Antibody Fv Variants Against Ribosome-Binding Factor A

The target is ribosome-binding factor A, from Bacillota; the sequence shown may be one domain of it.
Target sequence: MGIRQEKINEQTQRELNEIIRSVKDYRITSVLFNITAARVSKDLSVAKIYYSALPTGKNAVDIKEINKGLVSANGYIRSELAKRLNLRITPKLTFEFDNTVEKAMHIEKVLKEIDDESINKQNS
Starting antibody Fv, each chain numbered sequentially from its first residue: VH: QVKLVQSGAEVKKPGASVKVSCKASGYTFTDNDIAWVRQAPGQGLEWIGEIDPYNGNANYAQKFQGRATMTADTSTSTVYMELSSLRSEDTAVYYCARISDDKQGMDVWGQGTTVTVSS VL: DIQMTQSPSSLSASVGDRVTITCQASQDISGYLNWYQQKPGKAPKLLIYYADSLESGVPSRFSGSGSGTDYTFTISSLQPEDIATYYCQQMVFTPVTFGGGTKVEIK

This is the structural model for those sequences.
């Protein structure tokens, strides 16, 4: 059930991370882009692809622009996936921003601010 | 009520072509891919390929690429499989089968069409 | 291509016996494994899909299990009408491939 689907999800994620490196759209290449999960439907018709994006240098993360880049590259990405997986039917791909990494970094920042505040009170 | 009805038996000489029909009824014809599978006498099952009747796109096993041609006629709810350059080893029963997307399986089969290739 | 190795190629058992057939895929097929029954002179019939899901109208004495590369088909109590050849199949990867079949006979 979940364990069975886990293997095809893992294979899809791994291959997509490889494929995304060959996408040349600057809206994708300008950020630290990573496929964090794939969820392939049981009938193999669709796959929801989760991604993270982190800033690089001066390049801020703009999810709307990244999504436009992914829509533009969708046909290429799907065609490359079909070649690599040899699926009889290649799922249609939809991409969704995974803000789990961003949320984790925010929590760490808040915890650090609380710790620093406690130290300051102790020293005052 | 869902059924696939195939054309009758064929006897052919080597080098000829055969065209087998598969008429679908009891469901929306364009909703499902149709596969073709053959079985030589005393042997197992061999996938030839499949066709999406919605857009006419077909995929073939490499062994049959260039010899097999699948088409669909939505006005008659019928798929066809043509095999050219026949050899004696093409003697088999040819089945059409409906592919169920939610099962990823062939859930309805035609009755089979015997094709005999003899010199 | 994914090779589907089915064992045994034939077996003979008594009415009421438990019958077990195995199928091994040459790579992980994520549970997308089907079992078909073919009686002499008839088209194959889907019995089990997705390793362990019973097709509508199939008697409960038929079952399947497995994951990854290794799958098992079981008839809990063999009946005279179960004389047939049984095939495993995967169709999630191209090309679609079948096992070699297991002929089941009554002693």
């Amino acid at each position: 059930m979940g364990i069975r689907q886990e293997k095809i999800n893992e294979q899809t994620q791994r291959e997509l991370n490889e494929i995304i490196r060959s996408v040349k759209d600057y809206r994708i290449t300008s950020v630290l882009f990573n496929i964090t999960a794939a969820r392939v439907s049981k009938d193999l018709s669709v796959a929801k692809i989760y991604y993270s994006a982190l800033p690089t240098g001066k390049n801020a993360v703009d999810i709307k622009e990244i999504n436009k880049g992914l829509v533009s590259a969708n046909g290429y990405i799907r065609s490359e996936l079909a070649k690599r997986l040899n699926l009889r039917i290649t799922p249609k791909l939809t991409f969704e921003f995974d803000n789990t990494v961003e949320k984790a970094m925010h929590i760490e920042k808040v915890l650090k601010e609380i710790d620093d505040e406690s130290i300051n009170k102790q020293n005052s | 009520q869902v059924k696939l009805v195939q054309s009758g038996a064929e006897v052919k000489k080597p080098g000829a072509s055969v065209k087998v029909s598969c008429k679908a009824s009891g469901y929306t014809f364009t909703d499902n891919d149709i596969a073709w599978v053959r079985q030589a006498p005393g042997q197992g099952l061999e996938w030839i390929g499949e066709i999406d009747p919605y857009n006419g796109n077909a995929n073939y096993a490499q062994k049959f690429q260039g010899r097999a041609t699948m088409t669909a006629d939505t006005s008659t709810s019928t798929v066809y499989m043509e095999l050219s350059s026949l050899r004696s080893e093409d003697t088999a029963v040819y089945y059409c089968a409906r592919i169920s997307d939610d099962k990823q399986g062939m859930d309805v089969w035609g009755q089979g069409t015997t094709v005999t290739v003899s010199s | 291509d994914i090779q589907m190795t089915q064992s045994p190629s034939s077996l003979s058992a008594s009415v009421g016996d438990r019958v077990t057939i195995t199928c091994q895929a040459s790579q992980d097929i994520s549970g997308y494994l089907n079992w078909y029954q073919q009686k002499p002179g008839k088209a194959p019939k889907l019995l089990i899909y997705y390793a362990d899901s019973l097709e509508s109208g199939v008697p409960s004495r038929f079952s399947g299990s497995g994951s990854g590369t290794d799958y098992t088909f079981t008839i809990s109590s063999l009946q005279p009408e179960d004389i047939a050849t049984y095939y495993c199949q995967q169709m999630v990867f191209t090309p679609v491939t079948f096992g070699g079949g297991t002929k089941v006979e009554i002693k």
In what follows, structures and effects on binding alike are computed, not measured.

1. What happens when VL takes a single substitution, V to Q at position 96? V96 is in CDR-L3, where it only grazes the target's R88. The variant ranks far lower than the starting design, so V96 stays. No trustworthy placement comes with the result, so Q96's contacts are unknown. A polar side chain has replaced an apolar one, which may cost some burial, but so slight a contact doesn't explain so large a drop.

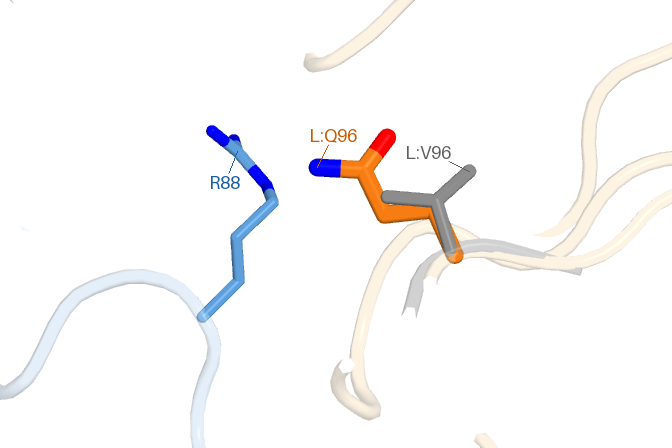
VL V96Q laid onto the earlier design's pose, with target residue R88; the old side chain is gray, the new one orange and the target blue. Each close-up shows one of several predicted models, with close polar atoms joined by dashes; the text counts only contacts that most of the models share.

2. How does the interface respond to S to Q at position 30 of VL? S30, in CDR-L1, packs against the target's I8, and its side chain hydrogen-bonds to the backbone of R4 and I8. Computed binding goes down, and the best design so far keeps its serine. The model can't place Q30 reliably. Glutamine is much larger than serine, so it probably fits poorly in a space that suits a small hydroxyl side chain.

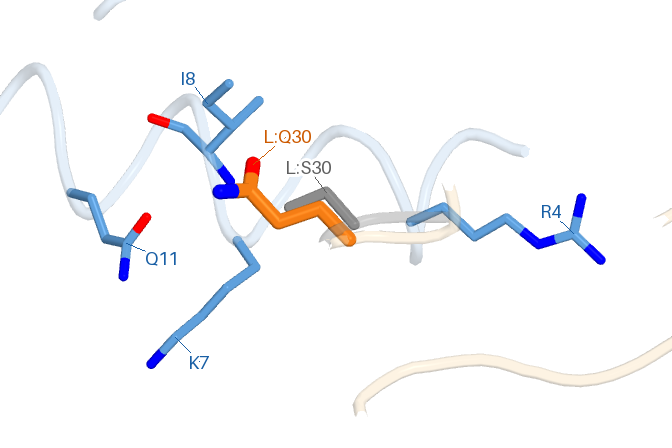
VL S30Q laid onto the earlier design's pose, with target residues R4, K7, I8 and Q11.

3. Can VL take three substitutions at once: D to E at position 28, G to Q at position 31 and M to Q at position 91? D28 packs on the target's K7, and G31 just reaches R4. M91, in CDR-L3, packs on R88 and hydrogen-bonds to it through its own backbone. By the score, the variant is far inferior, and all three edits are dropped. Its contacts can't be read with confidence. Replacing M91's apolar side chain with a polar one may hurt, but nothing here separates the three.

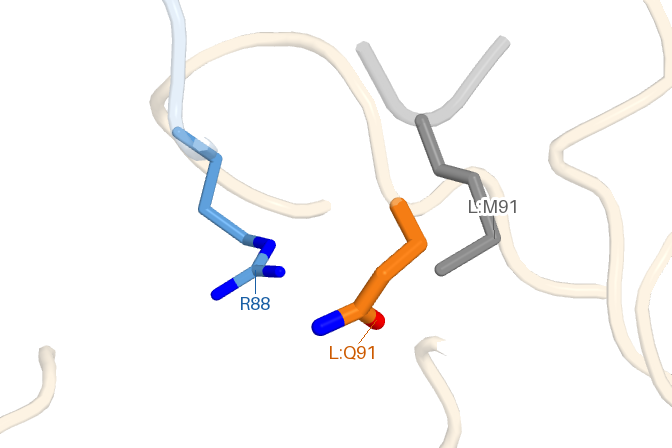
VL M91Q beside target residue R88.

4. What if both chains change, with D to E at position 33 of VH, D to L at position 28 of VL and Y to Q at position 50 of VL? VH D33 is in CDR-H1 and makes only light contact with the target's R88 and I89. VL D28 packs on K7, while VL Y50, in CDR-L2, packs on K42 and hydrogen-bonds to R4 through its backbone. The variant is less likely to bind, by the model, and none of the edits is kept. The new contacts are unresolved. Leucine gives up a negative charge near K7, and glutamine gives up an aromatic ring over K42; either could contribute.

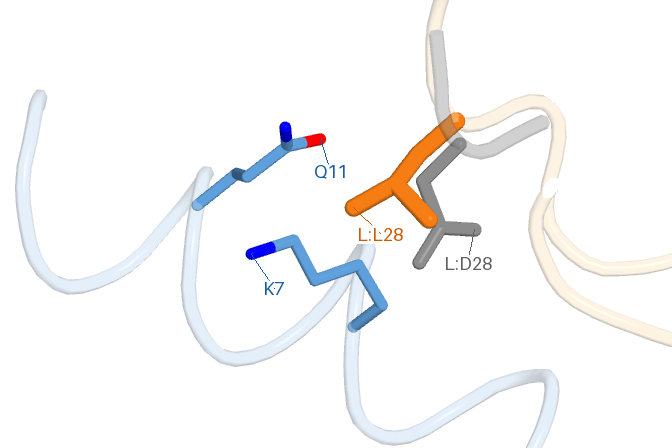
VL D28L laid onto the earlier design's pose, with target residues K7 and Q11.

5. Does VL position 94 need its side chain, or will T to G do? T94 packs on the target's N86, and the two residues also pair backbone to backbone. The answer from the score is a steep fall, and T94 remains. How G94 would sit is unclear. Glycine has no side chain to pack on N86 and makes the loop more flexible, so lost packing is a likely part of the cause.

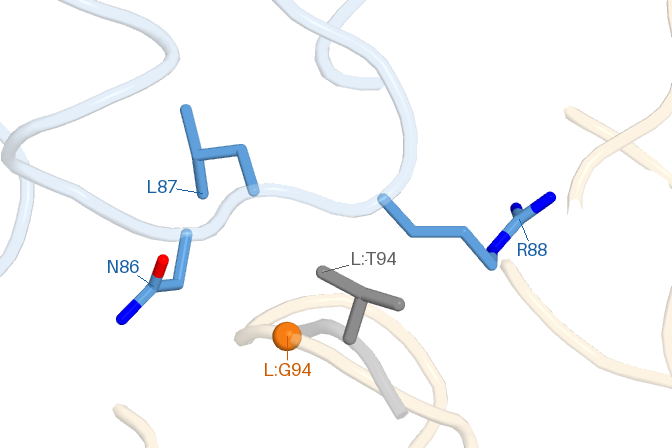
VL T94G laid onto the earlier design's pose, with target residues N86, L87 and R88.

6. What does an aromatic residue do in CDR-L1, with D to Y at position 28 of VL? D28 packs on K7, a positively charged residue on a helix of the target. The variant ranks lower, and the aspartate is retained. No dependable pose shows what Y28 would touch. The likeliest cost is the negative charge facing K7, which tyrosine doesn't supply.

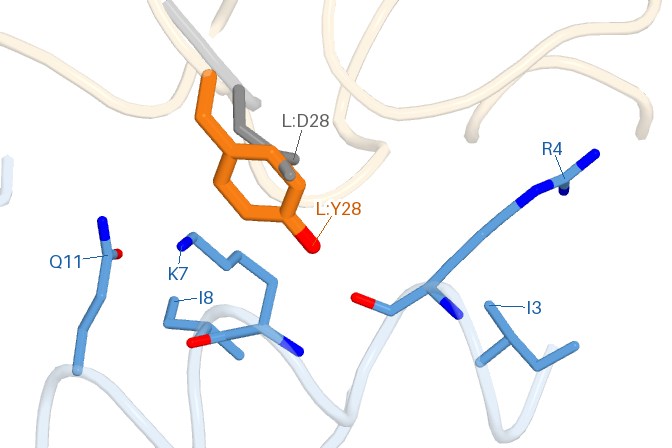
VL D28Y laid onto the earlier design's pose, with target residues I3, R4, K7, I8 and Q11.

7. How does the design fare with D to G at position 101 of VH, S to Y at position 30 of VL and Y to N at position 32 of VL? VH D101, in CDR-H3, lightly touches the target's D43. VL S30 reaches R4 and I8. VL Y32 packs on K42 and L44, and its side chain hydrogen-bonds to Q5 and to the backbone of K42. Computed binding drops, and the best design so far is unchanged. The variant's contacts remain uncertain. Asparagine is too small to replace all that Y32 does, a plausible loss, though the three effects can't be separated.

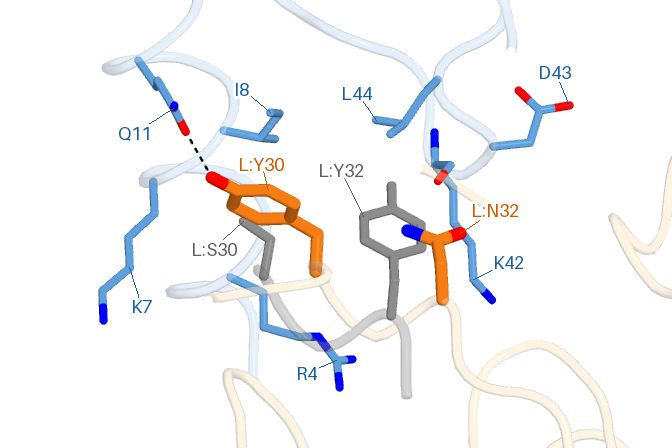
VL S30Y and Y32N, with target residues R4, K7, I8, Q11, K42, D43 and L44.

8. What follows from trimming three VL residues, with S to G at position 30, Y to T at position 32 and F to I at position 93? S30 and Y32 hold the contacts just described, and F93, in CDR-L3, packs on the target's L87. The variant is far less likely to bind, by the model, and all three edits are set aside. Its interface isn't modelled reliably. Two aromatic rings and a hydroxyl are gone together, so the loss probably reflects missing packing and polar contacts, in unknown shares.

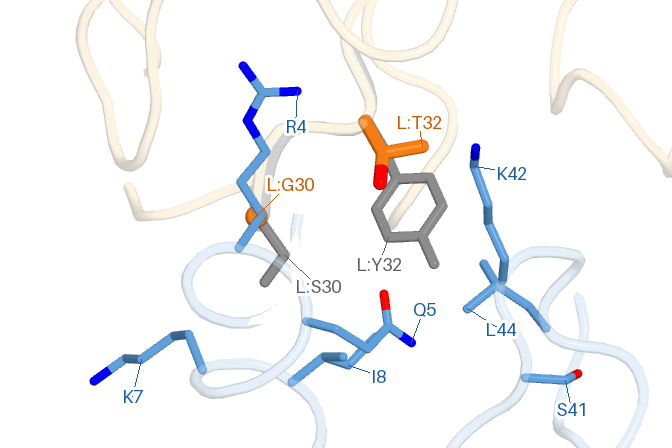
VL Y32T and S30G laid onto the earlier design's pose, with target residues R4, Q5, K7, I8, S41, K42 and L44.

9. Are the charged contacts open to change, with E to D at position 50 of VH, Y to Q at position 50 of VL and D to W at position 52 of VL? VH E50, in CDR-H2, packs on the target's R88 and forms a salt bridge with it. VL Y50 packs on K42, and VL D52 forms a salt bridge with R4. The variant is inferior by the score, and the original residues stay. Its new contacts are undetermined. Tryptophan can't form D52's salt bridge, and aspartate is shorter than glutamate, so weaker charge pairing is a reasonable guess.

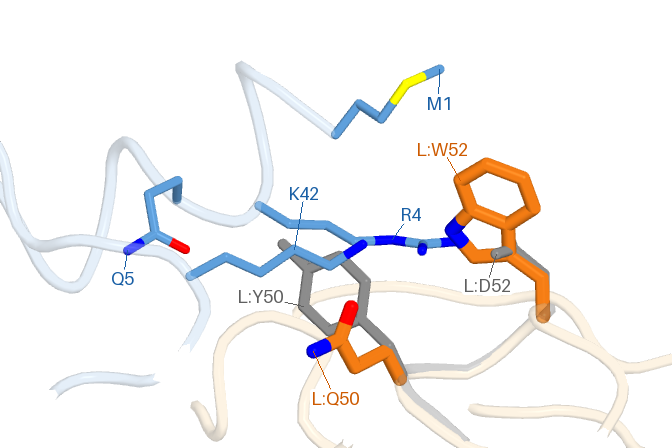
VL Y50Q and D52W laid onto the earlier design's pose, with target residues M1, R4, Q5 and K42.

10. Is there room for a larger apolar residue in CDR-L2, with A to L at position 51 of VL? A51 has only marginal contact with the target's R4. The variant ranks lower, and the alanine is kept. L51 has no reliable placement. Its extra bulk beside a charged residue may be unwelcome, but the contacts themselves don't explain the result.

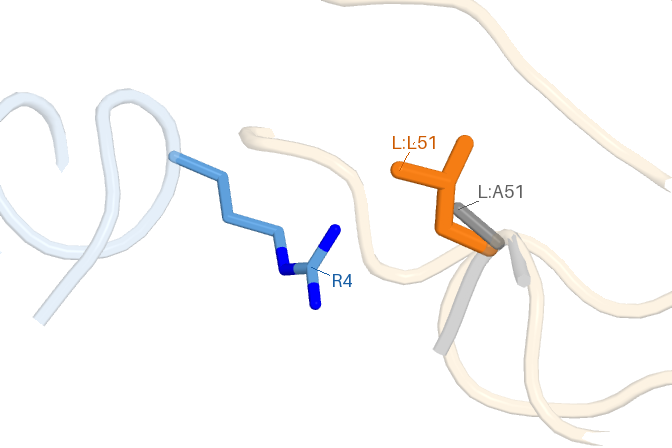
VL A51L beside target residue R4.

11. What if position 94 of VL is given a purely apolar side chain, T to I? T94 packs on N86 and pairs with it through the backbone. Computed binding goes down, and T94 stays in place. I94 can't be positioned with confidence. Isoleucine is branched like threonine but lacks the hydroxyl, so it may suit polar N86 less well.

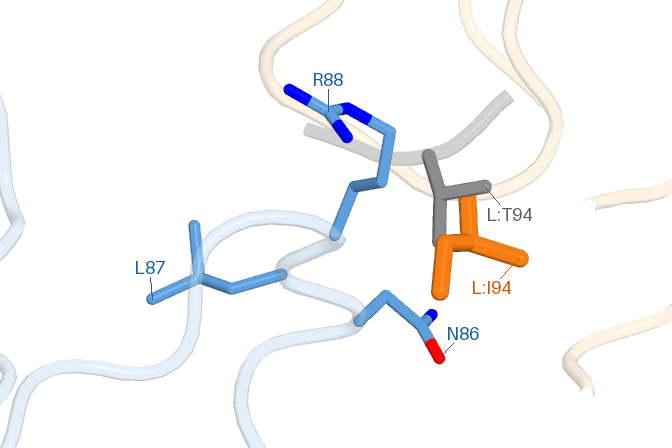
VL T94I, with target residues N86, L87 and R88.

12. Can another apolar residue stand in for the ring at position 93 of VL, F to L? F93 packs on the target's L87. The variant falls far down the ranking, and the phenylalanine is retained. Its pose is too uncertain to list contacts. Leucine is apolar but not aromatic, which suggests that the flat ring itself matters here.

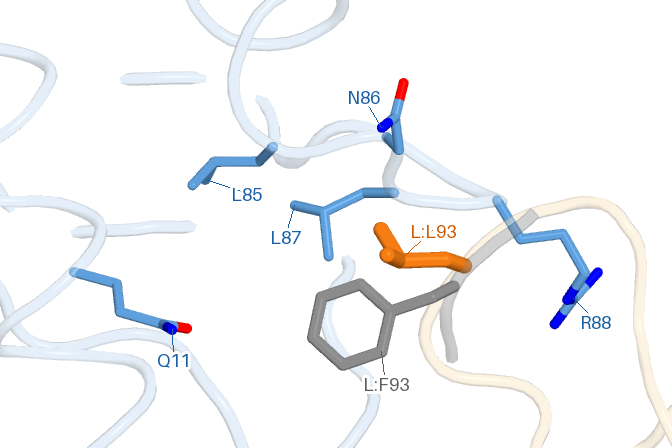
VL F93L laid onto the earlier design's pose, with target residues Q11, L85, N86, L87 and R88.

13. What comes of D to E at position 101 of VH, together with S to G at position 30 and Y to A at position 32 of VL? VH D101 is lightly in touch with D43, VL S30 meets R4 and I8, and VL Y32 meets Q5, K42 and L44. By the score, this variant is inferior, and no edit carries forward. The modelled contacts aren't dependable. Alanine and glycine remove most of what the two VL side chains offered, a probable cause, but the combination hides each share.

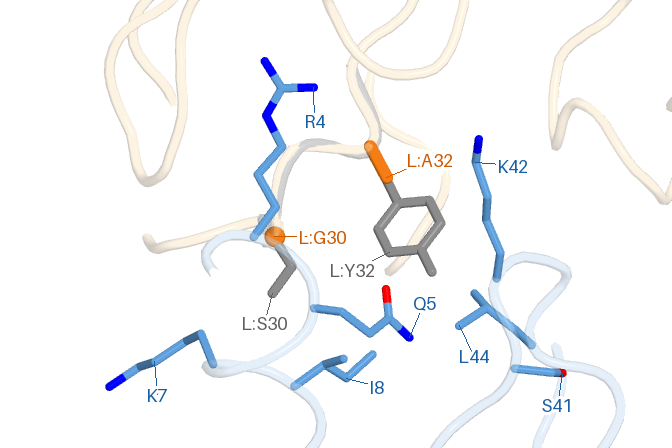
VL Y32A and S30G laid onto the earlier design's pose, with target residues R4, Q5, K7, I8, S41, K42 and L44.

14. What does one extra carbon do in CDR-L3, with V to L at position 92 of VL? V92 packs on the target's L44 and pairs with R88 backbone to backbone. The variant is far superior by the score and becomes the best design so far, carrying L92 forward. L92 keeps the backbone pairing and now packs on I8, L44 and L87. VL V96 also packs on R88, while VH Q104 loses its packing on L44. The larger apolar side chain probably covers more of this greasy patch.

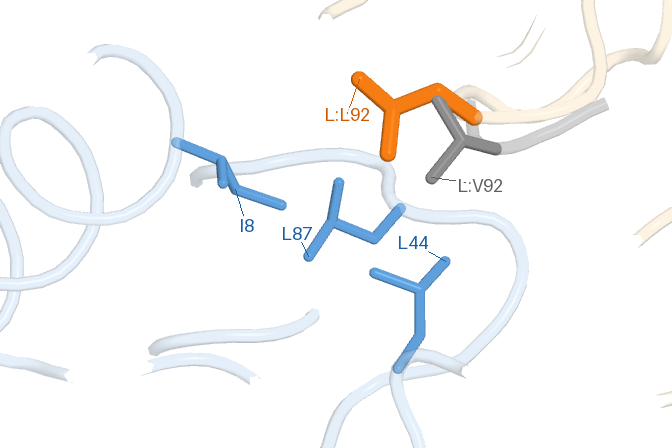
VL V92L, with target residues I8, L44 and L87.

15. Starting now from the L92 design, what do E to Y at position 50 of VH, G to E at position 31 of VL and T to S at position 94 of VL do? VH E50 has its salt bridge with R88, VL G31 just reaches R4, and VL T94 packs on and pairs with N86. The variant is less likely to bind, by the model, and the L92 design stands. VH Y50 hydrogen-bonds to R88's backbone but has no salt bridge. VL E31 contacts R4, S94 keeps its backbone pairing, and D28 gains a salt bridge with K7, yet D52 loses the one with R4. The lost charge pairs may outweigh the gains, though no single edit can be blamed.

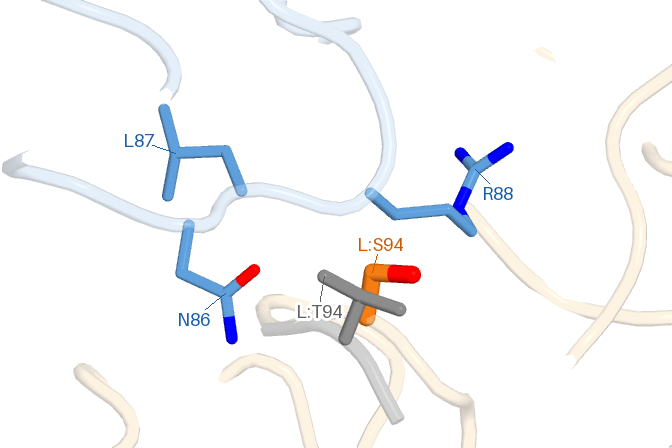
VL T94S, with target residues N86, L87 and R88.

16. What changes with D to N at position 33 and D to S at position 101 of VH, plus F to Y at position 93 of VL? VH D33 and D101 only skim R88 and D43, and VL F93 packs on L87. The variant ranks higher, and all three edits join L92 in the best design so far. VL Y93 still packs on L87 and adds a hydrogen bond to Q11. VH N33 and S101 touch as little as before, while VH Q104 now packs on D43. Tyrosine keeps the ring and adds a polar group, a likely help, but the VH edits may contribute too.

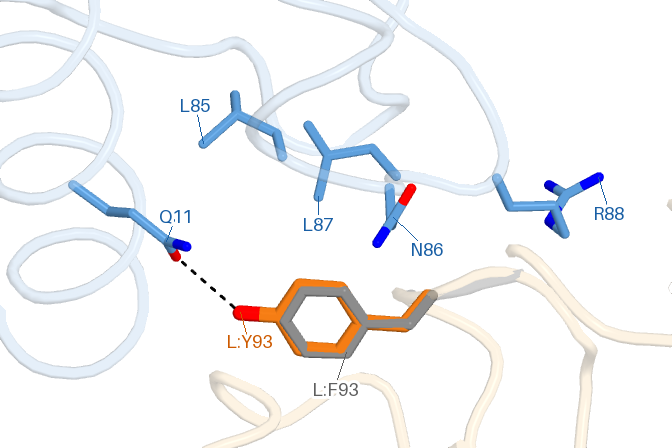
VL F93Y, with target residues Q11, L85, N86, L87 and R88.

This last variant is the best overall, ranked far above the starting design, with a predicted interface of moderate confidence. It carries D33N and D101S in VH, and V92L and F93Y in VL.
Final design: VH: QVKLVQSGAEVKKPGASVKVSCKASGYTFTDNNIAWVRQAPGQGLEWIGEIDPYNGNANYAQKFQGRATMTADTSTSTVYMELSSLRSEDTAVYYCARISSDKQGMDVWGQGTTVTVSS VL: DIQMTQSPSSLSASVGDRVTITCQASQDISGYLNWYQQKPGKAPKLLIYYADSLESGVPSRFSGSGSGTDYTFTISSLQPEDIATYYCQQMLYTPVTFGGGTKVEIK

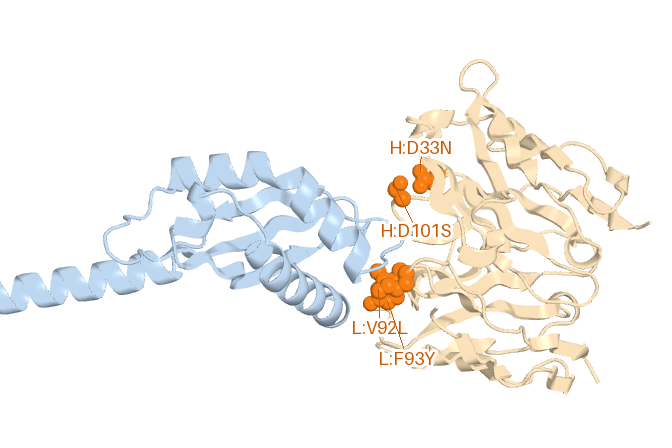
The whole final complex, target pale blue and binder pale orange, with the side chains that differ from the start as orange spheres.

What does this target want from a binder? The predictions favor a VL-centered interface with CDR-L3 at its core. Position 92 wants a large apolar side chain against L44 and L87; V to L there is the clearest gain, since it was tried alone. Position 93 favors an aromatic ring on L87: leucine alone does far worse, and tyrosine, which can also reach Q11, appears only in a successful combination. Threonine suits position 94, beside N86, better than glycine or isoleucine; serine was tried only among other edits. Valine at position 96 is better left apolar than made glutamine.

Around that core, the target's positive charges call for acidic partners: VH E50 for R88, VL D52 for R4 and VL D28 for K7. Only D28 has support from a single substitution, to tyrosine; the evidence for the other two comes from combinations. In CDR-L1, position 30 favors a small hydroxyl side chain over glutamine, and Y32 makes many contacts, though every change to it came with others. The same doubt covers Y50 and M91. Position 51 favors alanine over leucine.

The predictions advise against trading CDR-L3's apolar and aromatic side chains for polar or smaller ones, removing acidic groups that face R4, K7 or R88, and adding bulk at VL positions 30 and 51.